Scientist: The target is a CdiI immunity protein domain-containing protein from Enterobacterales, possibly just one domain. The binder is a nanobody, numbered sequentially along its chain.

Target: MIYSYLDHLMGAYLNQDYDLSGETITDVVQCYIDSEGPEMSSGLATDCHKFLEETDIEGKFRELYSSDFDPSLWGITAKEFLVNTRQLAHN

Starting binder: QVQLVESGGGLVQPGGSLRLSCAASGFTFSDYVMNWYRQVPGQGLEWVTSIFIGGNTLYADSVKGRFTVSRDNPKSTVSLQMNSLKPEDTGVYYCMAMTEYDVDDYHWGQGTQVTVSS

Where does it sit?

Colleague: On a mostly helical surface, including the target's His49, Leu52, Glu53, Lys79, Val83, Arg86 and Gln87, plus His90 in the terminal loop. Nothing here has been made or tested; structures and binding effects are all predictions.

Scientist: Do Y59D and T99S improve recognition of the target?

Colleague: Yes, predicted recognition improves, and this design becomes the current lead. CDR2 position 59 keeps its backbone hydrogen bond to the target's Lys79. In CDR3, Ser99 gives up threonine's backbone bonds to the target's His49 and His90, while neighboring Glu100 gains a bond to His49 and Val103 settles against Ala45 and Thr46. Bonds to the target's Arg86, Glu53 and Thr46 disappear. Neither mutation can be credited alone.

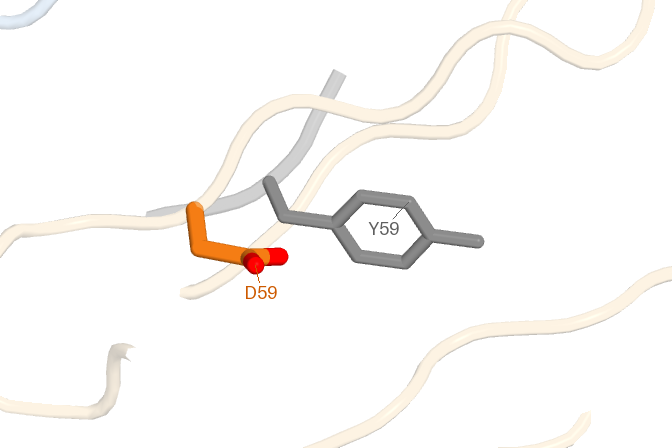
Y59D, with the old side chain gray and the new one orange; target residues, blue in these close-ups, are too distant to appear. Here and below, any dashes link polar atoms that lie close in one sampled model; some don't hold up in repeat predictions, and the text doesn't count them.

Scientist: Quick check on F52Y with E100W: gain, loss, or wash?

Colleague: A large predicted loss. CDR2's Phe52 lies against the target's His49, Leu52 and Glu53, while the binder's Glu100 bonds to His49 and forms a salt bridge with Lys50. With an added hydroxyl at one position and a bulky, uncharged ring at the other, no reliable binding mode emerges.

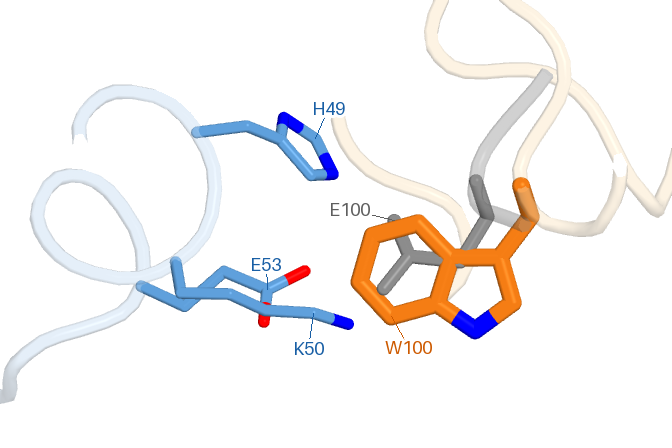
E100W overlaid on the earlier pose, with target His49, Lys50 and Glu53.

Scientist: Were the binder to carry E100N alone, how would it fare?

Colleague: Likely far worse than the current lead, with its placement uncertain. Asparagine is shorter and neutral, so glutamate's reach and charge toward the target's His49 and Lys50 may outweigh any repulsion from its Glu53.

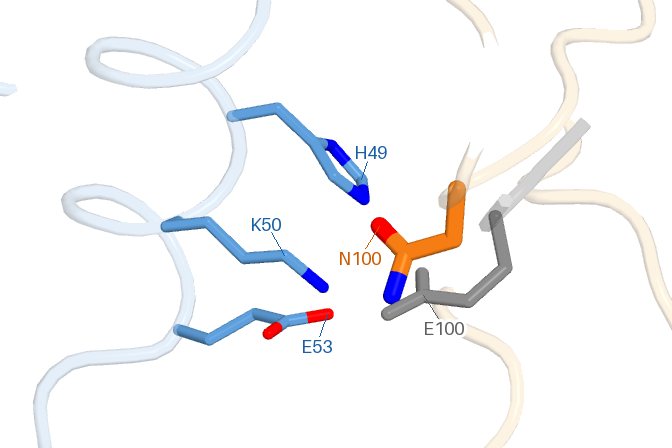
E100N overlaid on the earlier pose, with target His49, Lys50 and Glu53.

Scientist: Does Y106W improve recognition?

Colleague: No, predicted recognition worsens sharply. CDR3's Tyr106 rests on the target's His90 and Asn91 and bonds to Asn91's backbone. Tryptophan may be too bulky there, though the variant has no dependable pose to inspect.

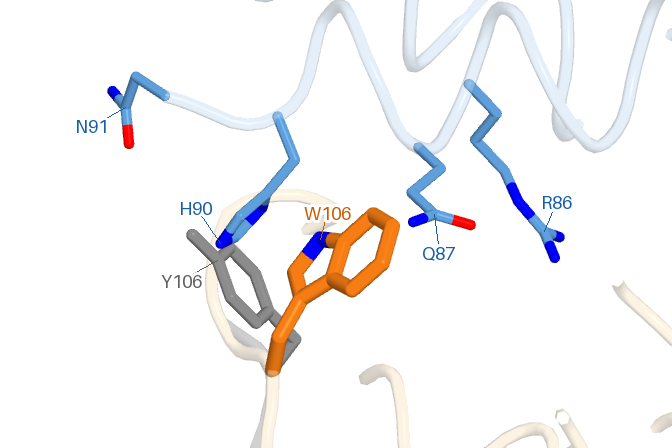
Y106W, with target Arg86, Gln87, His90 and Asn91.

Scientist: D59E with D104W: gain, loss, or wash?

Colleague: A heavy loss, as modelled. The binder's Glu59 only grazes the target's Lys79. In CDR3, Trp104 retains aspartate's hydrogen bond to the target's Ser42 and leans on His90, but abandons Asn91. The binder's Phe52 and Glu100 also leave His49, so the disturbance spreads.

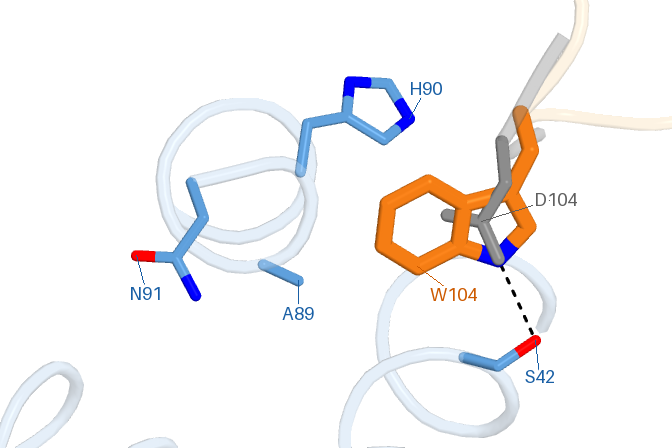
D104W, with target Ser42, Ala89, His90 and Asn91.

Scientist: How would V33I with D104E fare?

Colleague: Likely far worse than the current lead. The binder shifts: CDR1 position 33 moves from the target's His49 to Val83, and Glu104 bonds to His90 instead of Ser42 and Asn91. Framework Asp61 loses its salt bridge to Lys79. Either slightly larger side chain could be upsetting the fit.

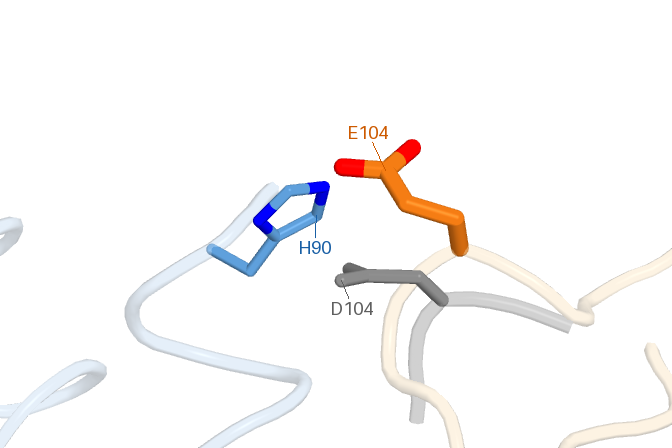
D104E, with the old binder overlaid on the new pose, beside target His90.

Scientist: Do F52L and V103T improve recognition?

Colleague: No, it is predicted to worsen greatly, with no convincing pose. Leucine removes the binder's ring from the target's His49, Leu52 and Glu53, while threonine adds polarity where Val103 meets the target's Ala45, Thr46 and His49.

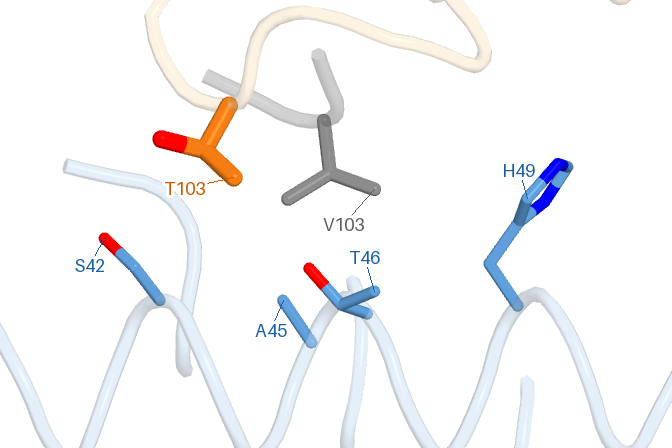
V103T overlaid on the earlier pose, with target Ser42, Ala45, Thr46 and His49.

Scientist: F52W: gain, loss, or wash?

Colleague: A large computed loss, and the binder cannot be placed reliably. Aromaticity alone evidently isn't enough; the patch around the target's Leu52 may suit phenylalanine's particular shape.

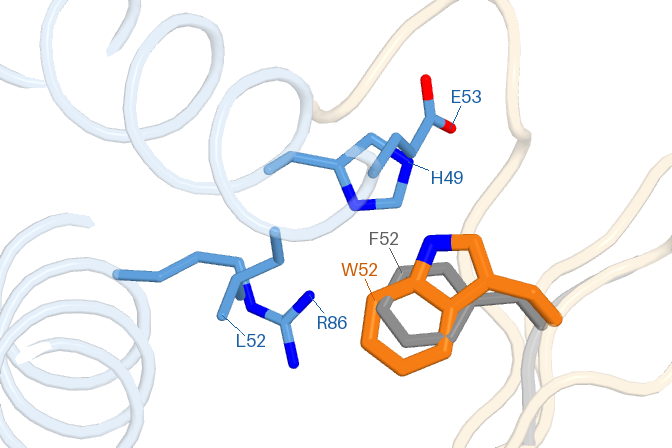
F52W, with target His49, Leu52, Glu53 and Arg86.

Scientist: Were it to carry E100D and D104T?

Colleague: Likely much worse than the current lead. The binder's Asp100 still bonds to the target's His49 and stays near negative Glu53, but loses the Lys50 salt bridge, perhaps through shorter reach. Its Thr104 merely brushes Ser42, and both it and Tyr106 lose touch with Asn91.

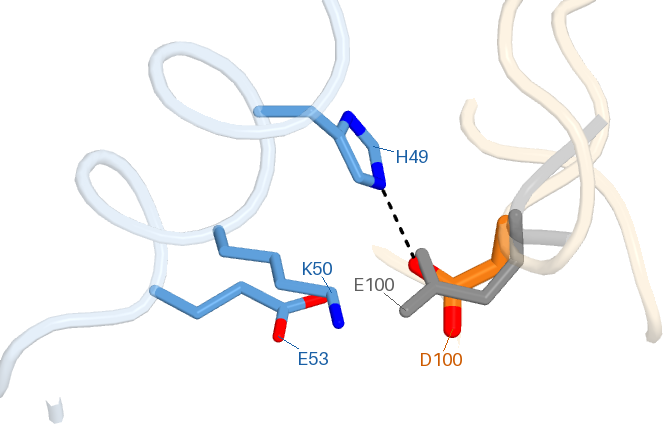
E100D, with target His49, Lys50 and Glu53.

Scientist: Does N35G improve recognition?

Colleague: No, modelled recognition falls steeply. CDR1's Asn35 hydrogen-bonds to the target's Arg86, and glycine has no side chain to do so. The pose shifts, and the binder's Val33, Tyr37 and Met98 lose contact with His49, Gln87 and His90, respectively. Asparagine may help set the binder's orientation.

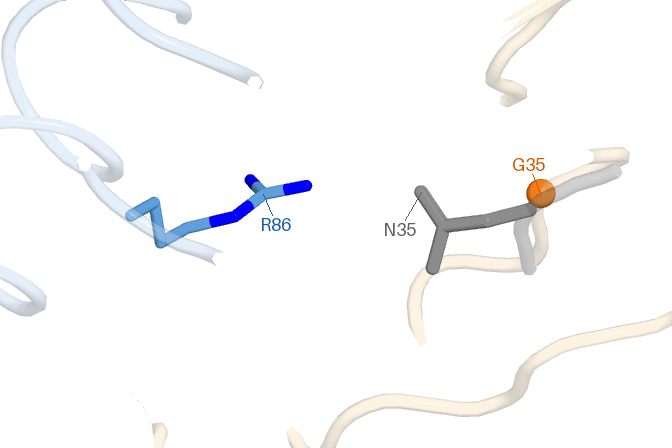
N35G, with target Arg86.

Scientist: F52N: gain, loss, or wash?

Colleague: A large predicted loss, without a trustworthy pose. A small polar amide is probably a poor substitute for a flat hydrophobic face against the target's His49 and Leu52.

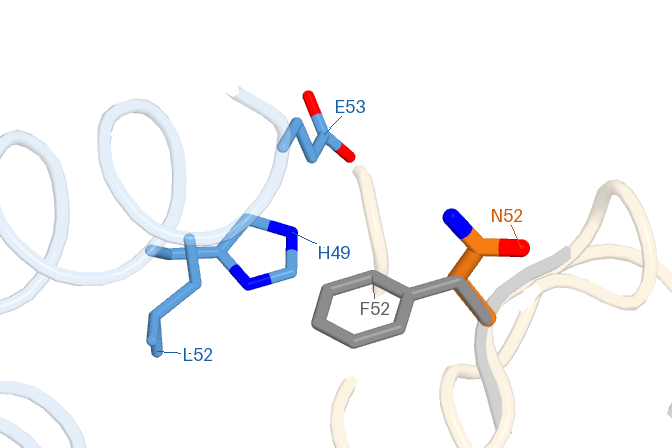
F52N overlaid on the earlier pose, with target His49, Leu52 and Glu53.

Scientist: How would E100L with Y106L fare?

Colleague: Likely far below the current lead, with no clear docking arrangement. Leucine side chains cannot reproduce Glu100's polar links to the target's His49 and Lys50, or Tyr106's bond to its Asn91.

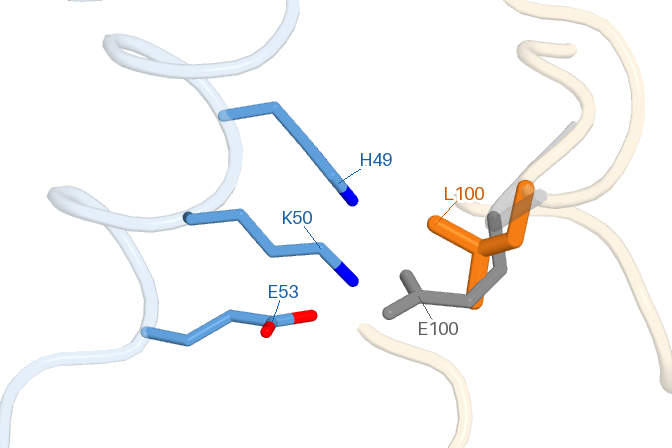
E100L overlaid on the earlier pose, with target His49, Lys50 and Glu53.

Scientist: Do D59G and Y106F improve recognition?

Colleague: No, predicted recognition is much poorer, and the binder repositions. Its Gly59 leaves the target's Lys79 and just skims Thr24, and the Asp61 salt bridge breaks. Its Phe106 leaves His90 and Asn91, scarcely reaching Gln87. Glycine's flexibility or the missing hydroxyl could be responsible.

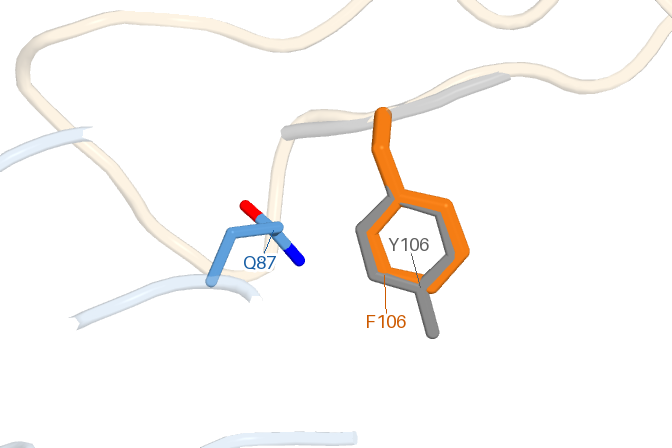
Y106F, with the old binder overlaid on the new pose, beside target Gln87.

Scientist: F52A with Y106D: gain, loss, or wash?

Colleague: A severe computed loss, with the pose unresolved. Both mutations remove rings, plausibly leaving gaps at the target's Leu52 and His90, and aspartate adds negative charge near the target chain's end.

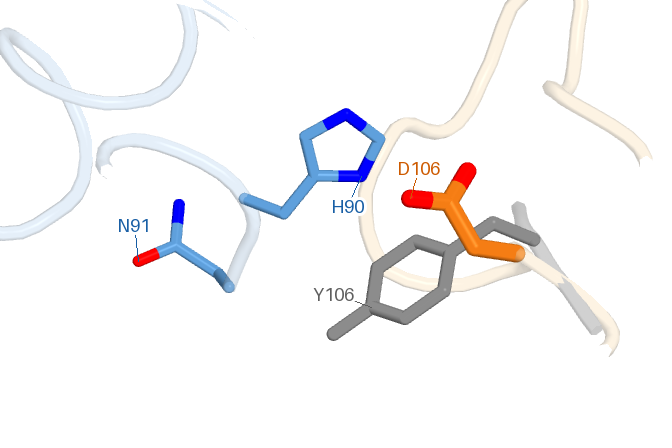
Y106D overlaid on the earlier pose, with target His90 and Asn91.

Scientist: Were the binder to carry Y106E?

Colleague: It would likely fare far worse than the current lead, and no credible pose appears. Glutamate cannot donate a hydrogen bond as tyrosine can, and its charge may be unwelcome near the target's terminal Asn91.

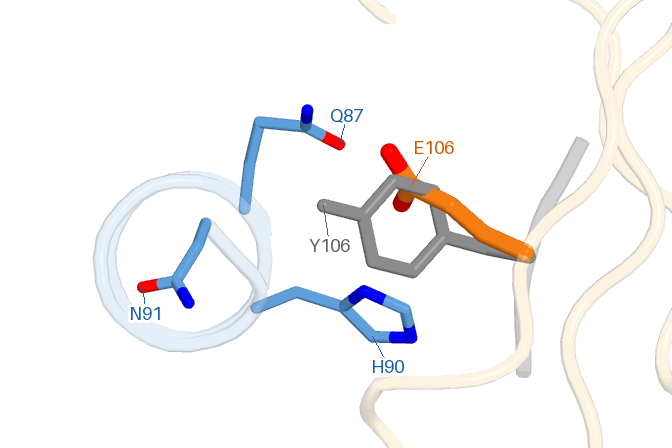
Y106E, with target Gln87, His90 and Asn91.

Scientist: Does V103T alone improve recognition?

Colleague: No, predicted recognition worsens, though less drastically than with F52L alongside, which implicates that mutation too. The binder's Thr103 stays against the target's Ala45 and His49 and gains a hydrogen bond to Thr46, and Tyr106 gains one to His90's backbone. But the binder's Asp104 and Tyr106 lose packing on Asn91, which may cost more than the new bonds repay.

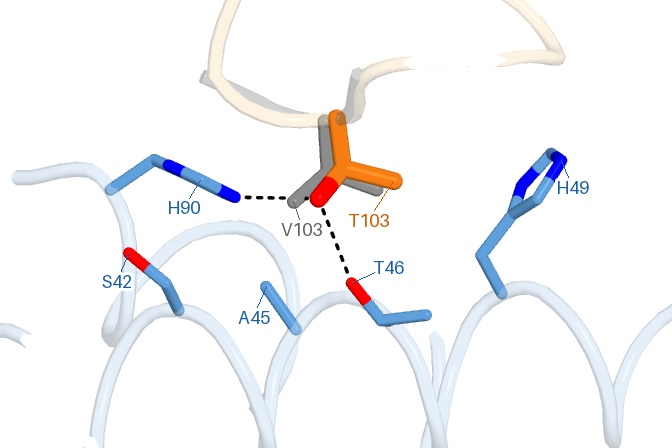
V103T, with target Ser42, Ala45, Thr46, His49 and His90.

Scientist: L58R with V103I: gain, loss, or wash?

Colleague: A large modelled loss, with placement in doubt. CDR2's Leu58 sits on the target's hydrophobic Leu52 and Ile57, an unpromising home for charged arginine. Isoleucine at 103 might also crowd the target's Ala45 and Thr46.

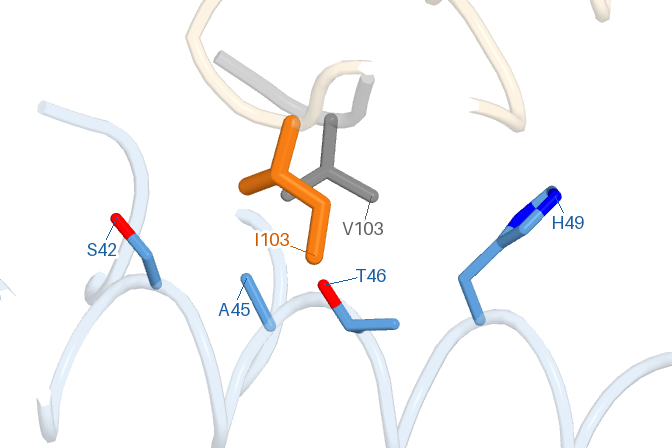
V103I overlaid on the earlier pose, with target Ser42, Ala45, Thr46 and His49.

Scientist: How would Y106Q fare?

Colleague: Likely better, and this design becomes the current lead. The binder's Gln106 gives up the target's Asn91, stays on His90 and hydrogen-bonds to Gln87, while Asp104 gains packing on His90. Glutamine resembles glutamate in shape but is neutral and can donate hydrogen bonds, which may explain their different outcomes. The binder's Val33, Tyr37 and Met98 lose the same contacts as with N35G, so those seem dispensable here.

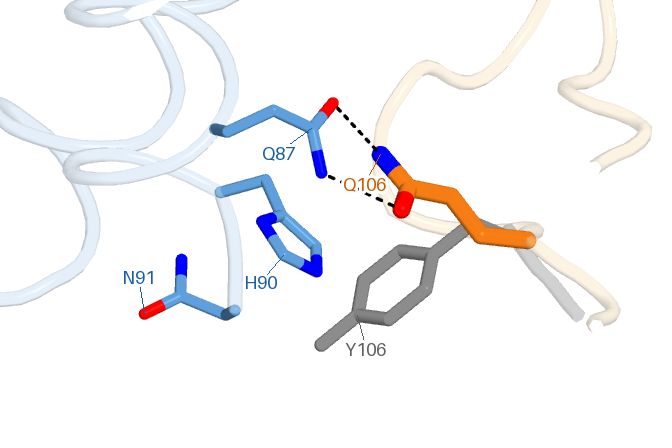
Y106Q, with target Gln87, His90 and Asn91.

Scientist: Does D59E on that background improve recognition?

Colleague: No; predicted recognition is about the same, so Asp59 stays. The binder's Glu59 loses the backbone bond to the target's Lys79 and hardly meets it, apparently at little cost. That points toward D104W in the earlier pairing, although the background differs.

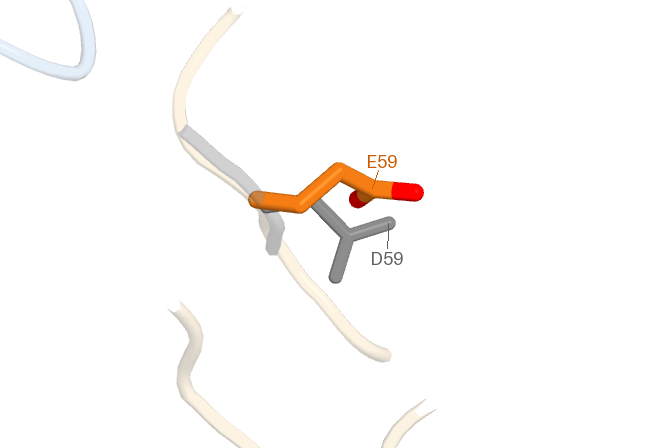
D59E, with no target residue near enough to be drawn.

Scientist: Which design comes out best overall?

Colleague: The one carrying Y59D, T99S and Y106Q. It is predicted to bind far better than the starting binder, with a confidently modelled interface.

Final binder: QVQLVESGGGLVQPGGSLRLSCAASGFTFSDYVMNWYRQVPGQGLEWVTSIFIGGNTLDADSVKGRFTVSRDNPKSTVSLQMNSLKPEDTGVYYCMAMSEYDVDDQHWGQGTQVTVSS

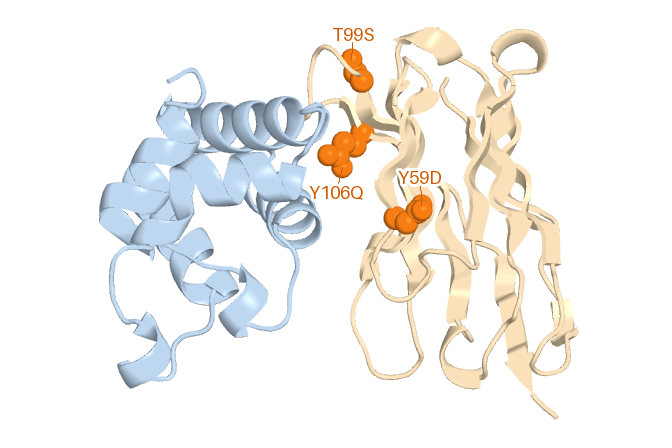
The final complex, with the target pale blue, the binder pale orange and side chains that differ from the start as orange spheres.

Scientist: So what does this target want from a binder?

Colleague: The predictions favor a hydrophobic core: binder Phe52 and Leu58 around the target's Leu52, framework Trp47 against Lys79, Glu80 and Val83, Met98 against His49 and Arg86, and compact Val103 against Ala45 and His49.

Around that core, they favor well-fitted polar groups: binder Asp61 paired with the target's Lys79, Glu100 bonded to His49, Asp104 at His90 and Asn91, and a neutral amide at 106 reaching Gln87. Position 59 accepts either acidic residue, and Ser99 needs no steady contact of its own.

They disfavor replacing the binder's Phe52 or Glu100, stripping Asn35 to glycine, making 103 polar, or putting tryptophan or negative charge at 106. The cases for keeping Leu58 and Asp104 rest on paired mutations and are less certain.